# Shaping an antibody against a BlaI/MecI/CopY regulator

The target is a bacterial transcriptional regulator of the BlaI/MecI/CopY family.

Target sequence: MKPRSHLDLSRRERQIMEAVYKLGSATVSDVMAELPDPPSYSAVRAMLGKLEAKGCLEHRQEGPRYLYLAIVPRQEARESALQRLVRTFFDGSTEKAVTALLGMSAGEMTDEELDRLSAVIEEAKKGDK

Its site combines helical residues (Arg11, Arg12, Met32, Tyr41 to Ala43, Arg45 to Met47, Lys50), loop residues (Ser10, Asp37 to Ser40) and Arg65 on a strand. The binder is an antibody Fv.

Starting sequences: VH: EVQLQESGPSLVKPSQTLSLTCSVTGDSVTSNLWSWIRKFPGNKLEYMGYIDEDGDAAYHPSLKSRISITRDTSKNQYYLQLNSVTTEDTATYYCASDSYDVWGAGTTVTVSS VL: DIVLTQSPATLSVTPGDSVSLSCRASQSVEEILHWYQQKSHESPRLLIKYANKLMSGIPSRFSGSGSGTDFTLSINSVETEDFGMYFCQQDYSQFATFGGGTKLEIK

Computed backbone of the complex, before any changes:
Amino acid sequence: MKPRSHLDLSRRERQIMEAVYKLGSATVSDVMAELPDPPSYSAVRAMLGKLEAKGCLEHRQEGPRYLYLAIVPRQEARESALQRLVRTFFDGSTEKAVTALLGMSAGEMTDEELDRLSAVIEEAKKGDK
Amino acid sequence: EVQLQESGPSLVKPSQTLSLTCSVTGDSVTSNLWSWIRKFPGNKLEYMGYIDEDGDAAYHPSLKSRISITRDTSKNQYYLQLNSVTTEDTATYYCASDSYDVWGAGTTVTVSS
Amino acid sequence: DIVLTQSPATLSVTPGDSVSLSCRASQSVEEILHWYQQKSHESPRLLIKYANKLMSGIPSRFSGSGSGTDFTLSINSVETEDFGMYFCQQDYSQFATFGGGTKLEIK
Repeated sequence: MKPRSHLDLSRRERQIMEAVYKLGSATVSDVMAELPDPPSYSAVRAMLGKLEAKGCLEHRQEGPRYLYLAIVPRQEARESALQRLVRTFFDGSTEKAVTALLGMSAGEMTDEELDRLSAVIEEAKKGDK
Repeated sequence: EVQLQESGPSLVKPSQTLSLTCSVTGDSVTSNLWSWIRKFPGNKLEYMGYIDEDGDAAYHPSLKSRISITRDTSKNQYYLQLNSVTTEDTATYYCASDSYDVWGAGTTVTVSS
Repeated sequence: DIVLTQSPATLSVTPGDSVSLSCRASQSVEEILHWYQQKSHESPRLLIKYANKLMSGIPSRFSGSGSGTDFTLSINSVETEDFGMYFCQQDYSQFATFGGGTKLEIK
């Protein structure tokens, strides 16, 4: 079954999912603290319940409060988010997306990091036959 | 700045449907949760329900059989519909943002024969 | 529903007096309790969010305190523009509830 974490979510729902992924697990108040210009407490709780009904989150009871966690593992969610970003802003071109990331970060990367990236590219060439 | 403005009839007959409009300016109706709240004669406030960013509504259980909250994204408006009204539905009706820091001016609806 | 009980129902005071308004919840709402002022023929005006966070543009003579079930709105040195209705509101449950209000009136 394909993950549903990013395909049908509103802007606010995506912000909430990002907060839960960042924190690992979150109460309503934890999520509110992460959101820019958060809606009301009851609204955030309602959105968390709706995301749970959509299969994006589950909860555990920790004393008097619910603790929410993402159903889709973070690694899988990361892959889905990158795919959407490449499609939306780079016309589906992985080359354009990687070039943009390197341009933004190149001055901050060590020679060892750049060597590792070069090795990843060389390995990709072998897999491409 | 976000602004909210209620509009609709000031007089509705018993058993009819009360229909109100909230016009939203300064924000998109799809970007927040939006509420309907009413104040009865005697200064009692009642939260009626809300519509979320997806257009899904939730209603207070006391009203659930009679109430509908919907929206029109092309007009940037959301709506209250209250069926089978009685004189007990006479109130001032407010639309409000989900943070409660923005309220409309309110519209007074009298339910009378 | 969580019931909010405000007391007293009416306070009659002279400008310059300091007052405290009480709101008691039927169960804990943590700090998720807000205070409003409403004058005749106006919409409610949010004064304080989350028990003690004063909203921008609200005079510093207003303050809030409390948590759990017992909350207080304080007005230090009441001014003539302060007369009107005051409501507390909890936003802890799915559907907010309001207190019955306290009328602050001139003596």

Binder residues are marked HC (heavy chain) or LC (light chain) and numbered sequentially along each chain; unmarked residues are the target's. Nothing here is measured: every structure and outcome is a prediction. Each variant is made from, and compared with, the working design, the best so far.

## HC p.Ser31Leu and p.Ala58Leu

According to the prediction, these swaps make the binder better at holding the target. Neither original residue makes steady contact. HC Leu31, in CDR-H1, now packs against Arg11 and hydrogen-bonds to it through its backbone, while HC Leu58 grazes Ala46. HC Glu53 also gains a salt bridge to Arg11, so better engagement of this arginine may explain the gain. Both swaps carry forward.

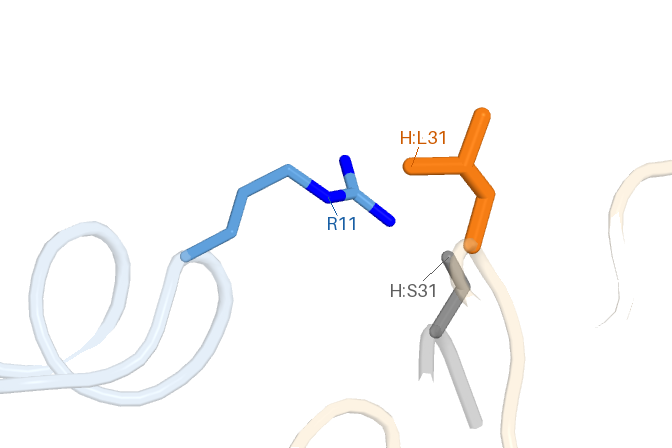
HC p.Ser31Leu beside Arg11, with the old side chain gray, the new one orange and target residues blue. These views use one predicted model apiece and draw its polar contacts as dashes; the discussion ignores those that don't recur across predictions.

## HC p.Leu33Asn and LC p.Tyr92Arg

This pair leaves an equally good predicted binder. HC Leu33 packs on Pro39 and Met47, whereas asparagine only brushes Ala43. LC Arg92 keeps the tyrosine's packing on Tyr41 and backbone bond to Arg45, though it brings two positive charges together. The working design stands.

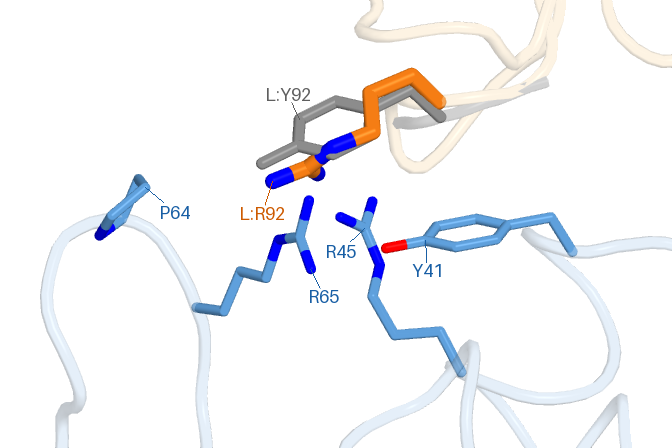
LC p.Tyr92Arg with Tyr41, Arg45 and Arg65.

## HC p.Leu33Tyr, LC p.Glu30Ala and p.Asp91Ala

This variant is annotated as strongly affinity-lowering in the prediction. No reliable pose emerges, so only the old contacts can guide us. Alanines cannot reproduce LC Glu30's salt bridge to Arg65 or the side-chain hydrogen bonds from LC Asp91, in CDR-L3, to Tyr41 and Ser42. HC Tyr33 also adds bulk, and any of the three could contribute.

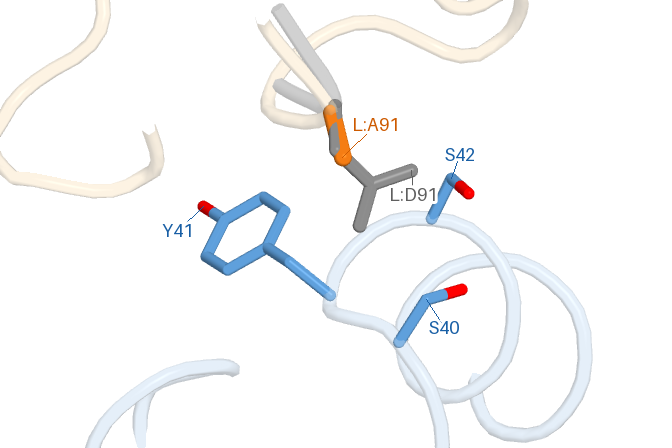
LC p.Asp91Ala with Ser40, Tyr41 and Ser42.

## HC p.Leu33Val and p.Glu53Val, LC p.Ile32Val and p.Gln94Arg

With these swaps in place, predicted binding is far weaker, again without a trustworthy pose. Valine cannot replace HC Glu53's salt bridges to Arg11 and Arg12, and the other valines shorten side chains that pack on Pro39, Met47 and Tyr41. LC Gln94 only grazes Ser42 beforehand. The cause remains unresolved.

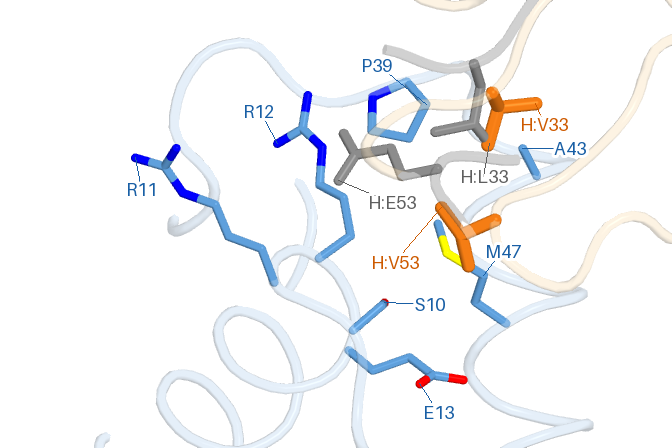
HC p.Glu53Val and p.Leu33Val with Arg11, Arg12, Pro39 and Met47.

## HC p.Glu53Trp, LC p.Ile32Trp and p.Gln94Thr

This variant should bind about as well as the working design. HC Trp53 trades the arginine salt bridges for a hydrogen bond to Glu13 and packing on Glu13, Met47 and Lys50. LC Trp32 reaches beyond Tyr41 to Ser29 and Met32, while LC Thr94 skims Arg45. New packing seems to offset lost polar contacts; the swaps are not kept.

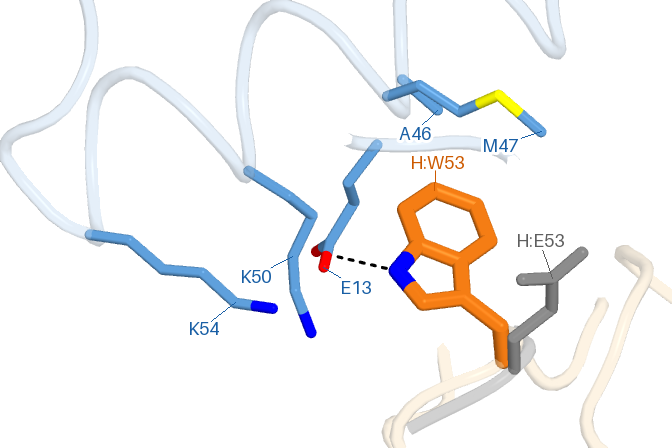
HC p.Glu53Trp near Glu13, Met47 and Lys50, with the old binder laid onto the new pose.

## HC p.Leu33Ile and LC p.Ile32Val

According to the prediction, these swaps make the binder no better or worse. HC Ile33 still packs on Pro39 and Met47, and LC Val32 on Tyr41. Similar aliphatic side chains apparently do the same job, and the working design stays.

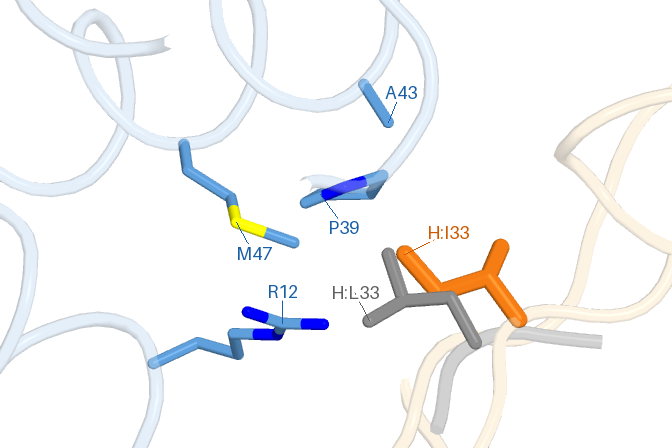
HC p.Leu33Ile with Pro39, Ala43 and Met47.

## LC p.Ile32Met and p.Asp91Asn

This pair leaves a much weaker predicted binder, with no dependable pose. Asparagine resembles LC Asp91 in size, but replaces one acceptor oxygen with a donor, which could disrupt the bonds to the Tyr41 and Ser42 backbone. Methionine's effect on packing against Tyr41 cannot be separated out.

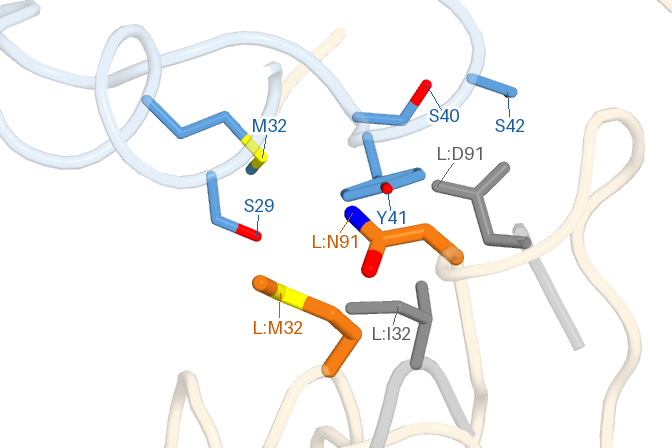
LC p.Asp91Asn and p.Ile32Met with Met32, Tyr41 and Ser42.

## HC p.Asn32Asp and p.Glu53Asp

This variant is annotated as affinity-enhancing in the prediction. HC position 32, previously without steady contact, forms a salt bridge with Arg12. In CDR-H2, the shorter HC Asp53 exchanges its salt bridges for hydrogen bonds to Ser10 and the backbone of Arg11 and Arg12. The two acids appear to share the work, one meeting the charge and the other the main chain. Both carry forward.

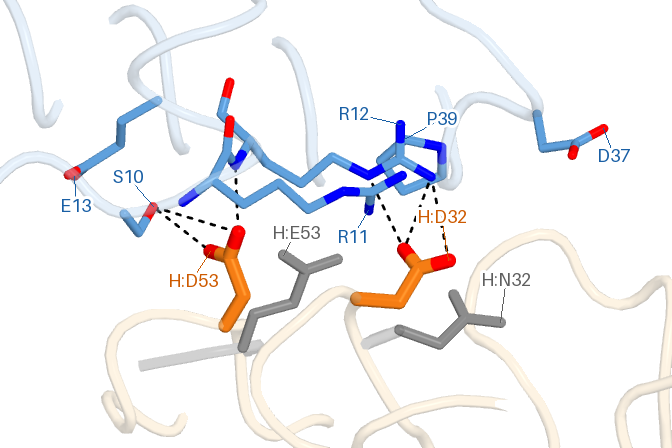
HC p.Glu53Asp and p.Asn32Asp with Ser10, Arg11 and Arg12.

## HC p.Leu31Ser and p.Leu33Ile, LC p.Glu31Gln and p.Gln94Arg

With these swaps in place, predicted binding is weaker. HC Ser31 keeps the backbone bond to Arg11 but loses the packing, while the other swapped positions keep similar contacts or none. HC Asp53's bond to Arg11 and LC Glu30's bridge to Arg65 also disappear, so the cost may be spread out.

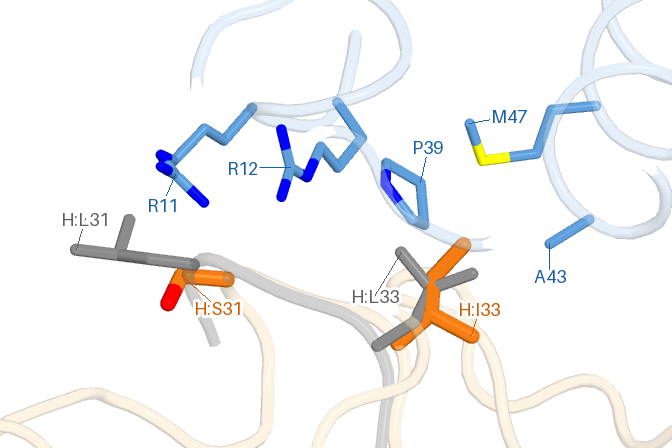
HC p.Leu33Ile and p.Leu31Ser with Arg11, Pro39 and Met47.

## HC p.Asp32Asn and p.Leu33Ile, LC p.Glu31Gln

This variant should bind less tightly than the working design. Neutral HC Asn32 loses the Arg12 salt bridge, and HC Asp53 again releases Arg11. HC Ile33 preserves its packing and LC position 31 has no steady contact either way, making the lost bridge the likeliest explanation.

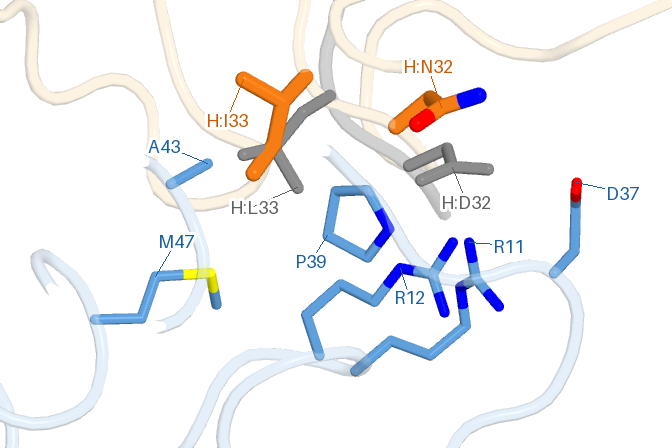
HC p.Leu33Ile and p.Asp32Asn with Arg12, Pro39 and Met47.

## HC p.Asp54Gly and p.Ala57Thr, LC p.Ile32Val

According to the prediction, these swaps improve the binder's hold. Glycine gives up HC Asp54's bridges to Lys50 and Lys54, but removes a negative charge near Glu13. HC position 57 stays out of contact and LC Val32 still packs on Tyr41. Reduced repulsion might help, though HC Asp56 now approaches Glu13, so the contacts do not settle it. All three carry forward.

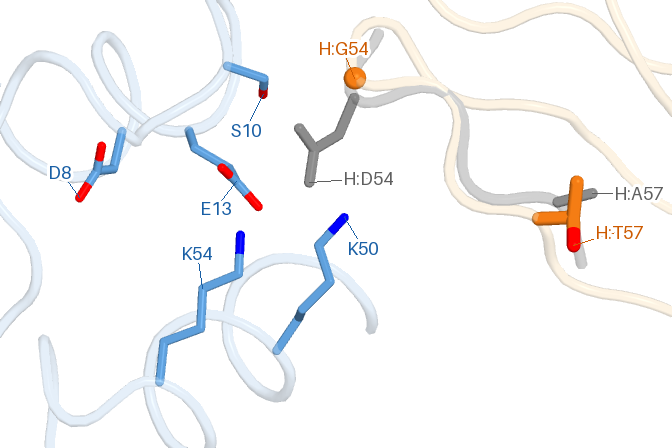
HC p.Asp54Gly and p.Ala57Thr with Glu13, Lys50 and Lys54.

## HC p.Tyr50Phe, p.Asp98Tyr and p.Tyr100His, LC p.Val32Ile

These swaps leave a far weaker predicted binder. In CDR-H3, HC Tyr98 replaces hydrogen bonds to Ser40 with packing, and HC His100 loses contact with that serine. HC Phe50 shifts from Ala43 to Ala46, LC Ile32 stays on Tyr41, and HC Asp32's bridge to Arg12 breaks. The added packing seems a poor substitute for these polar contacts.

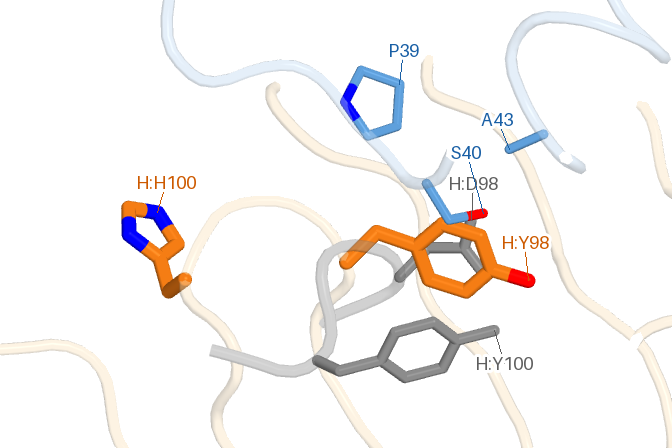
HC p.Asp98Tyr and p.Tyr100His with Pro39, Ser40 and Ala43.

## HC p.Leu31Tyr, p.Asp98Asn and p.Ser99Asn, LC p.Gln94Ser

This variant is annotated as affinity-enhancing in the prediction. HC Asn99 bonds to the Pro38 backbone and packs on Pro39, which the serine only skims. HC Asn98 still bonds to Ser40, HC Tyr31 preserves both Arg11 contacts, and LC position 94 remains peripheral. Amides, which both donate and accept hydrogen bonds, plausibly suit this loop's exposed backbone. All four carry forward.

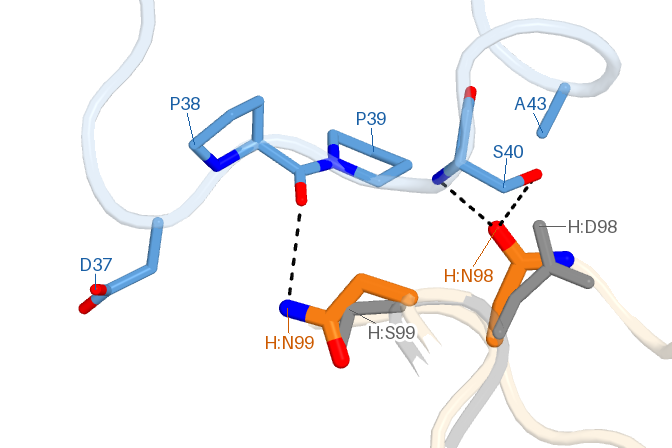
HC p.Asp98Asn and p.Ser99Asn with Pro38, Pro39 and Ser40.

## HC p.Asp32Tyr and LC p.Asp91Glu

With this pair in place, predicted binding is weaker. HC Tyr32 exchanges the Arg12 bridge for a hydrogen bond to Asp37. LC Glu91 retains most bonds to Tyr41 and Ser42 but loses the one between backbones, and HC Tyr100 leaves Ser40. Either the lost charge or the longer acid could be responsible.

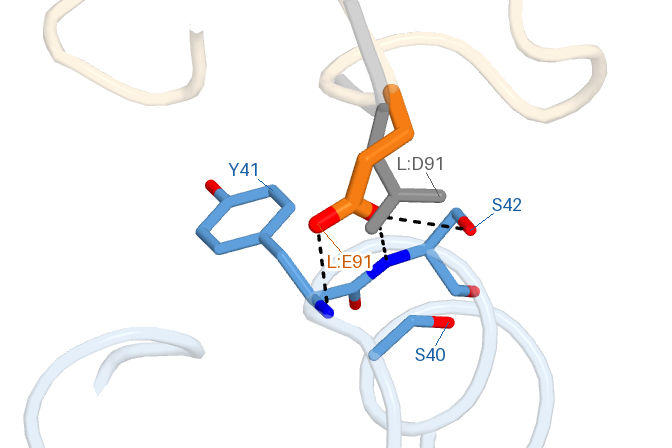
LC p.Asp91Glu with Ser40, Tyr41 and Ser42.

## HC p.Leu33Arg and p.Asp56Tyr

This variant should bind far less tightly. HC Arg33 leaves Pro39 to bond with Ser42 and pack on Ala43, bringing positive charge to an already basic site. HC Tyr56 merely packs on Lys50, where the aspartate forms a salt bridge. Two hydrogen bonds to Arg11 also vanish, suggesting a wider disturbance.

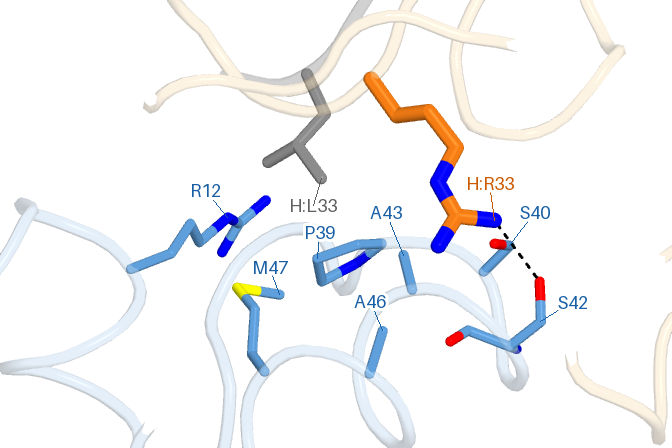
HC p.Leu33Arg with Pro39, Ser42 and Ala43.

## HC p.Leu33Tyr and LC p.Glu30Asp

According to the prediction, these swaps weaken the binder's hold. HC Tyr33 extends its packing beyond Pro39 to Arg12, Ala43 and Met47, but LC Asp30, in CDR-L1, loses the Arg65 bridge. The shorter acid probably cannot reach, although crowding by the tyrosine is also possible.

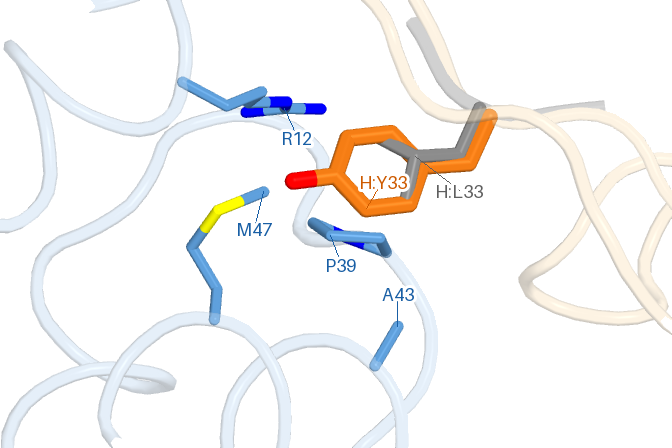
HC p.Leu33Tyr with Arg12, Pro39, Ala43 and Met47.

## HC p.Thr30Ser, p.Tyr31Ser, p.Asn99Ser and p.Asp101Lys

These swaps leave an equally good predicted binder. HC Ser31 loses packing on Arg11, HC Ser99 loosens its grip on Pro38 and Pro39, and HC position 30 remains out of contact. HC Lys101 gains a salt bridge to Asp37, which may compensate. The working design stands.

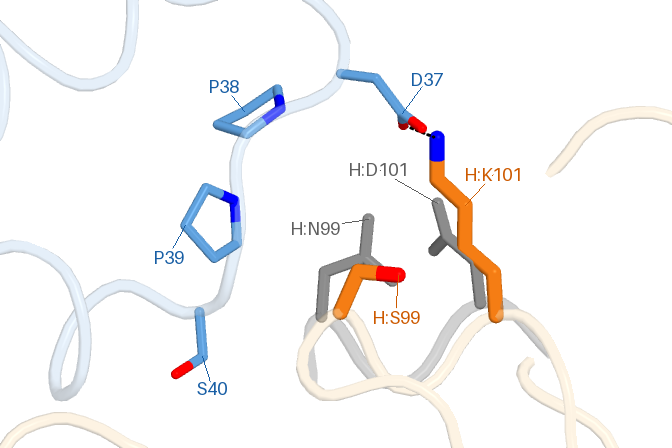
HC p.Asn99Ser and p.Asp101Lys with Asp37, Pro38 and Pro39.

## The final design

The best design overall carries HC p.Ser31Tyr, p.Asn32Asp, p.Glu53Asp, p.Asp54Gly, p.Ala57Thr, p.Ala58Leu, p.Asp98Asn and p.Ser99Asn, plus LC p.Ile32Val and p.Gln94Ser. It is predicted to bind far better than the start, with a confidently modelled interface.

Final sequences: VH: EVQLQESGPSLVKPSQTLSLTCSVTGDSVTYDLWSWIRKFPGNKLEYMGYIDDGGDTLYHPSLKSRISITRDTSKNQYYLQLNSVTTEDTATYYCASNNYDVWGAGTTVTVSS VL: DIVLTQSPATLSVTPGDSVSLSCRASQSVEEVLHWYQQKSHESPRLLIKYANKLMSGIPSRFSGSGSGTDFTLSINSVETEDFGMYFCQQDYSSFATFGGGTKLEIK

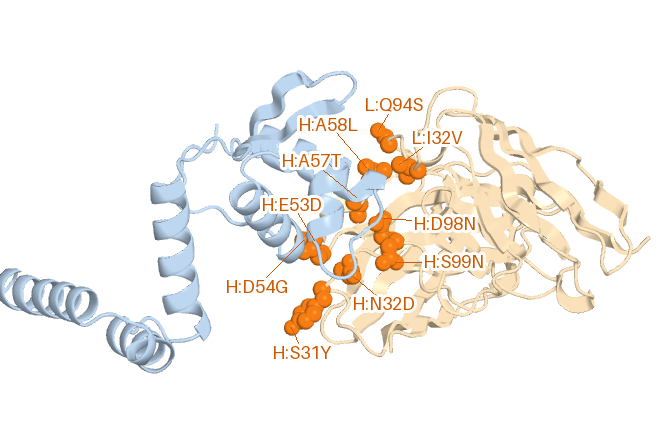
The final complex, with the target pale blue, the binder pale orange and side chains that differ from the start as orange spheres.

## What this target wants

Because swaps always come in groups, each preference is an inference. The predictions favor acids facing the target's basic residues: HC Asp32 at Arg12, HC Asp52 and Asp56 at Lys50, and the longer LC Glu30 at Arg65. They also favor short polar side chains against exposed backbone: HC Asp53 at Arg11 and Arg12, HC Asn98 and Asn99 along Pro38 to Ser40, and LC Asp91 at Tyr41 and Ser42.

Packing completes the interface, with leucine or tyrosine at HC 31 on Arg11, leucine or isoleucine at HC 33 on Pro39, HC Tyr50 on Ala43, HC Tyr100 on Ser40, and LC Val32 and Tyr92 on Tyr41.

The predictions argue against replacing LC Asp91, removing the charge at HC 32, shortening LC Glu30, and placing tyrosine or arginine at HC 33 or tyrosine at HC 56 or 98. Not every salt bridge is needed, however: the favored design does without an acid at HC 54, beside Glu13.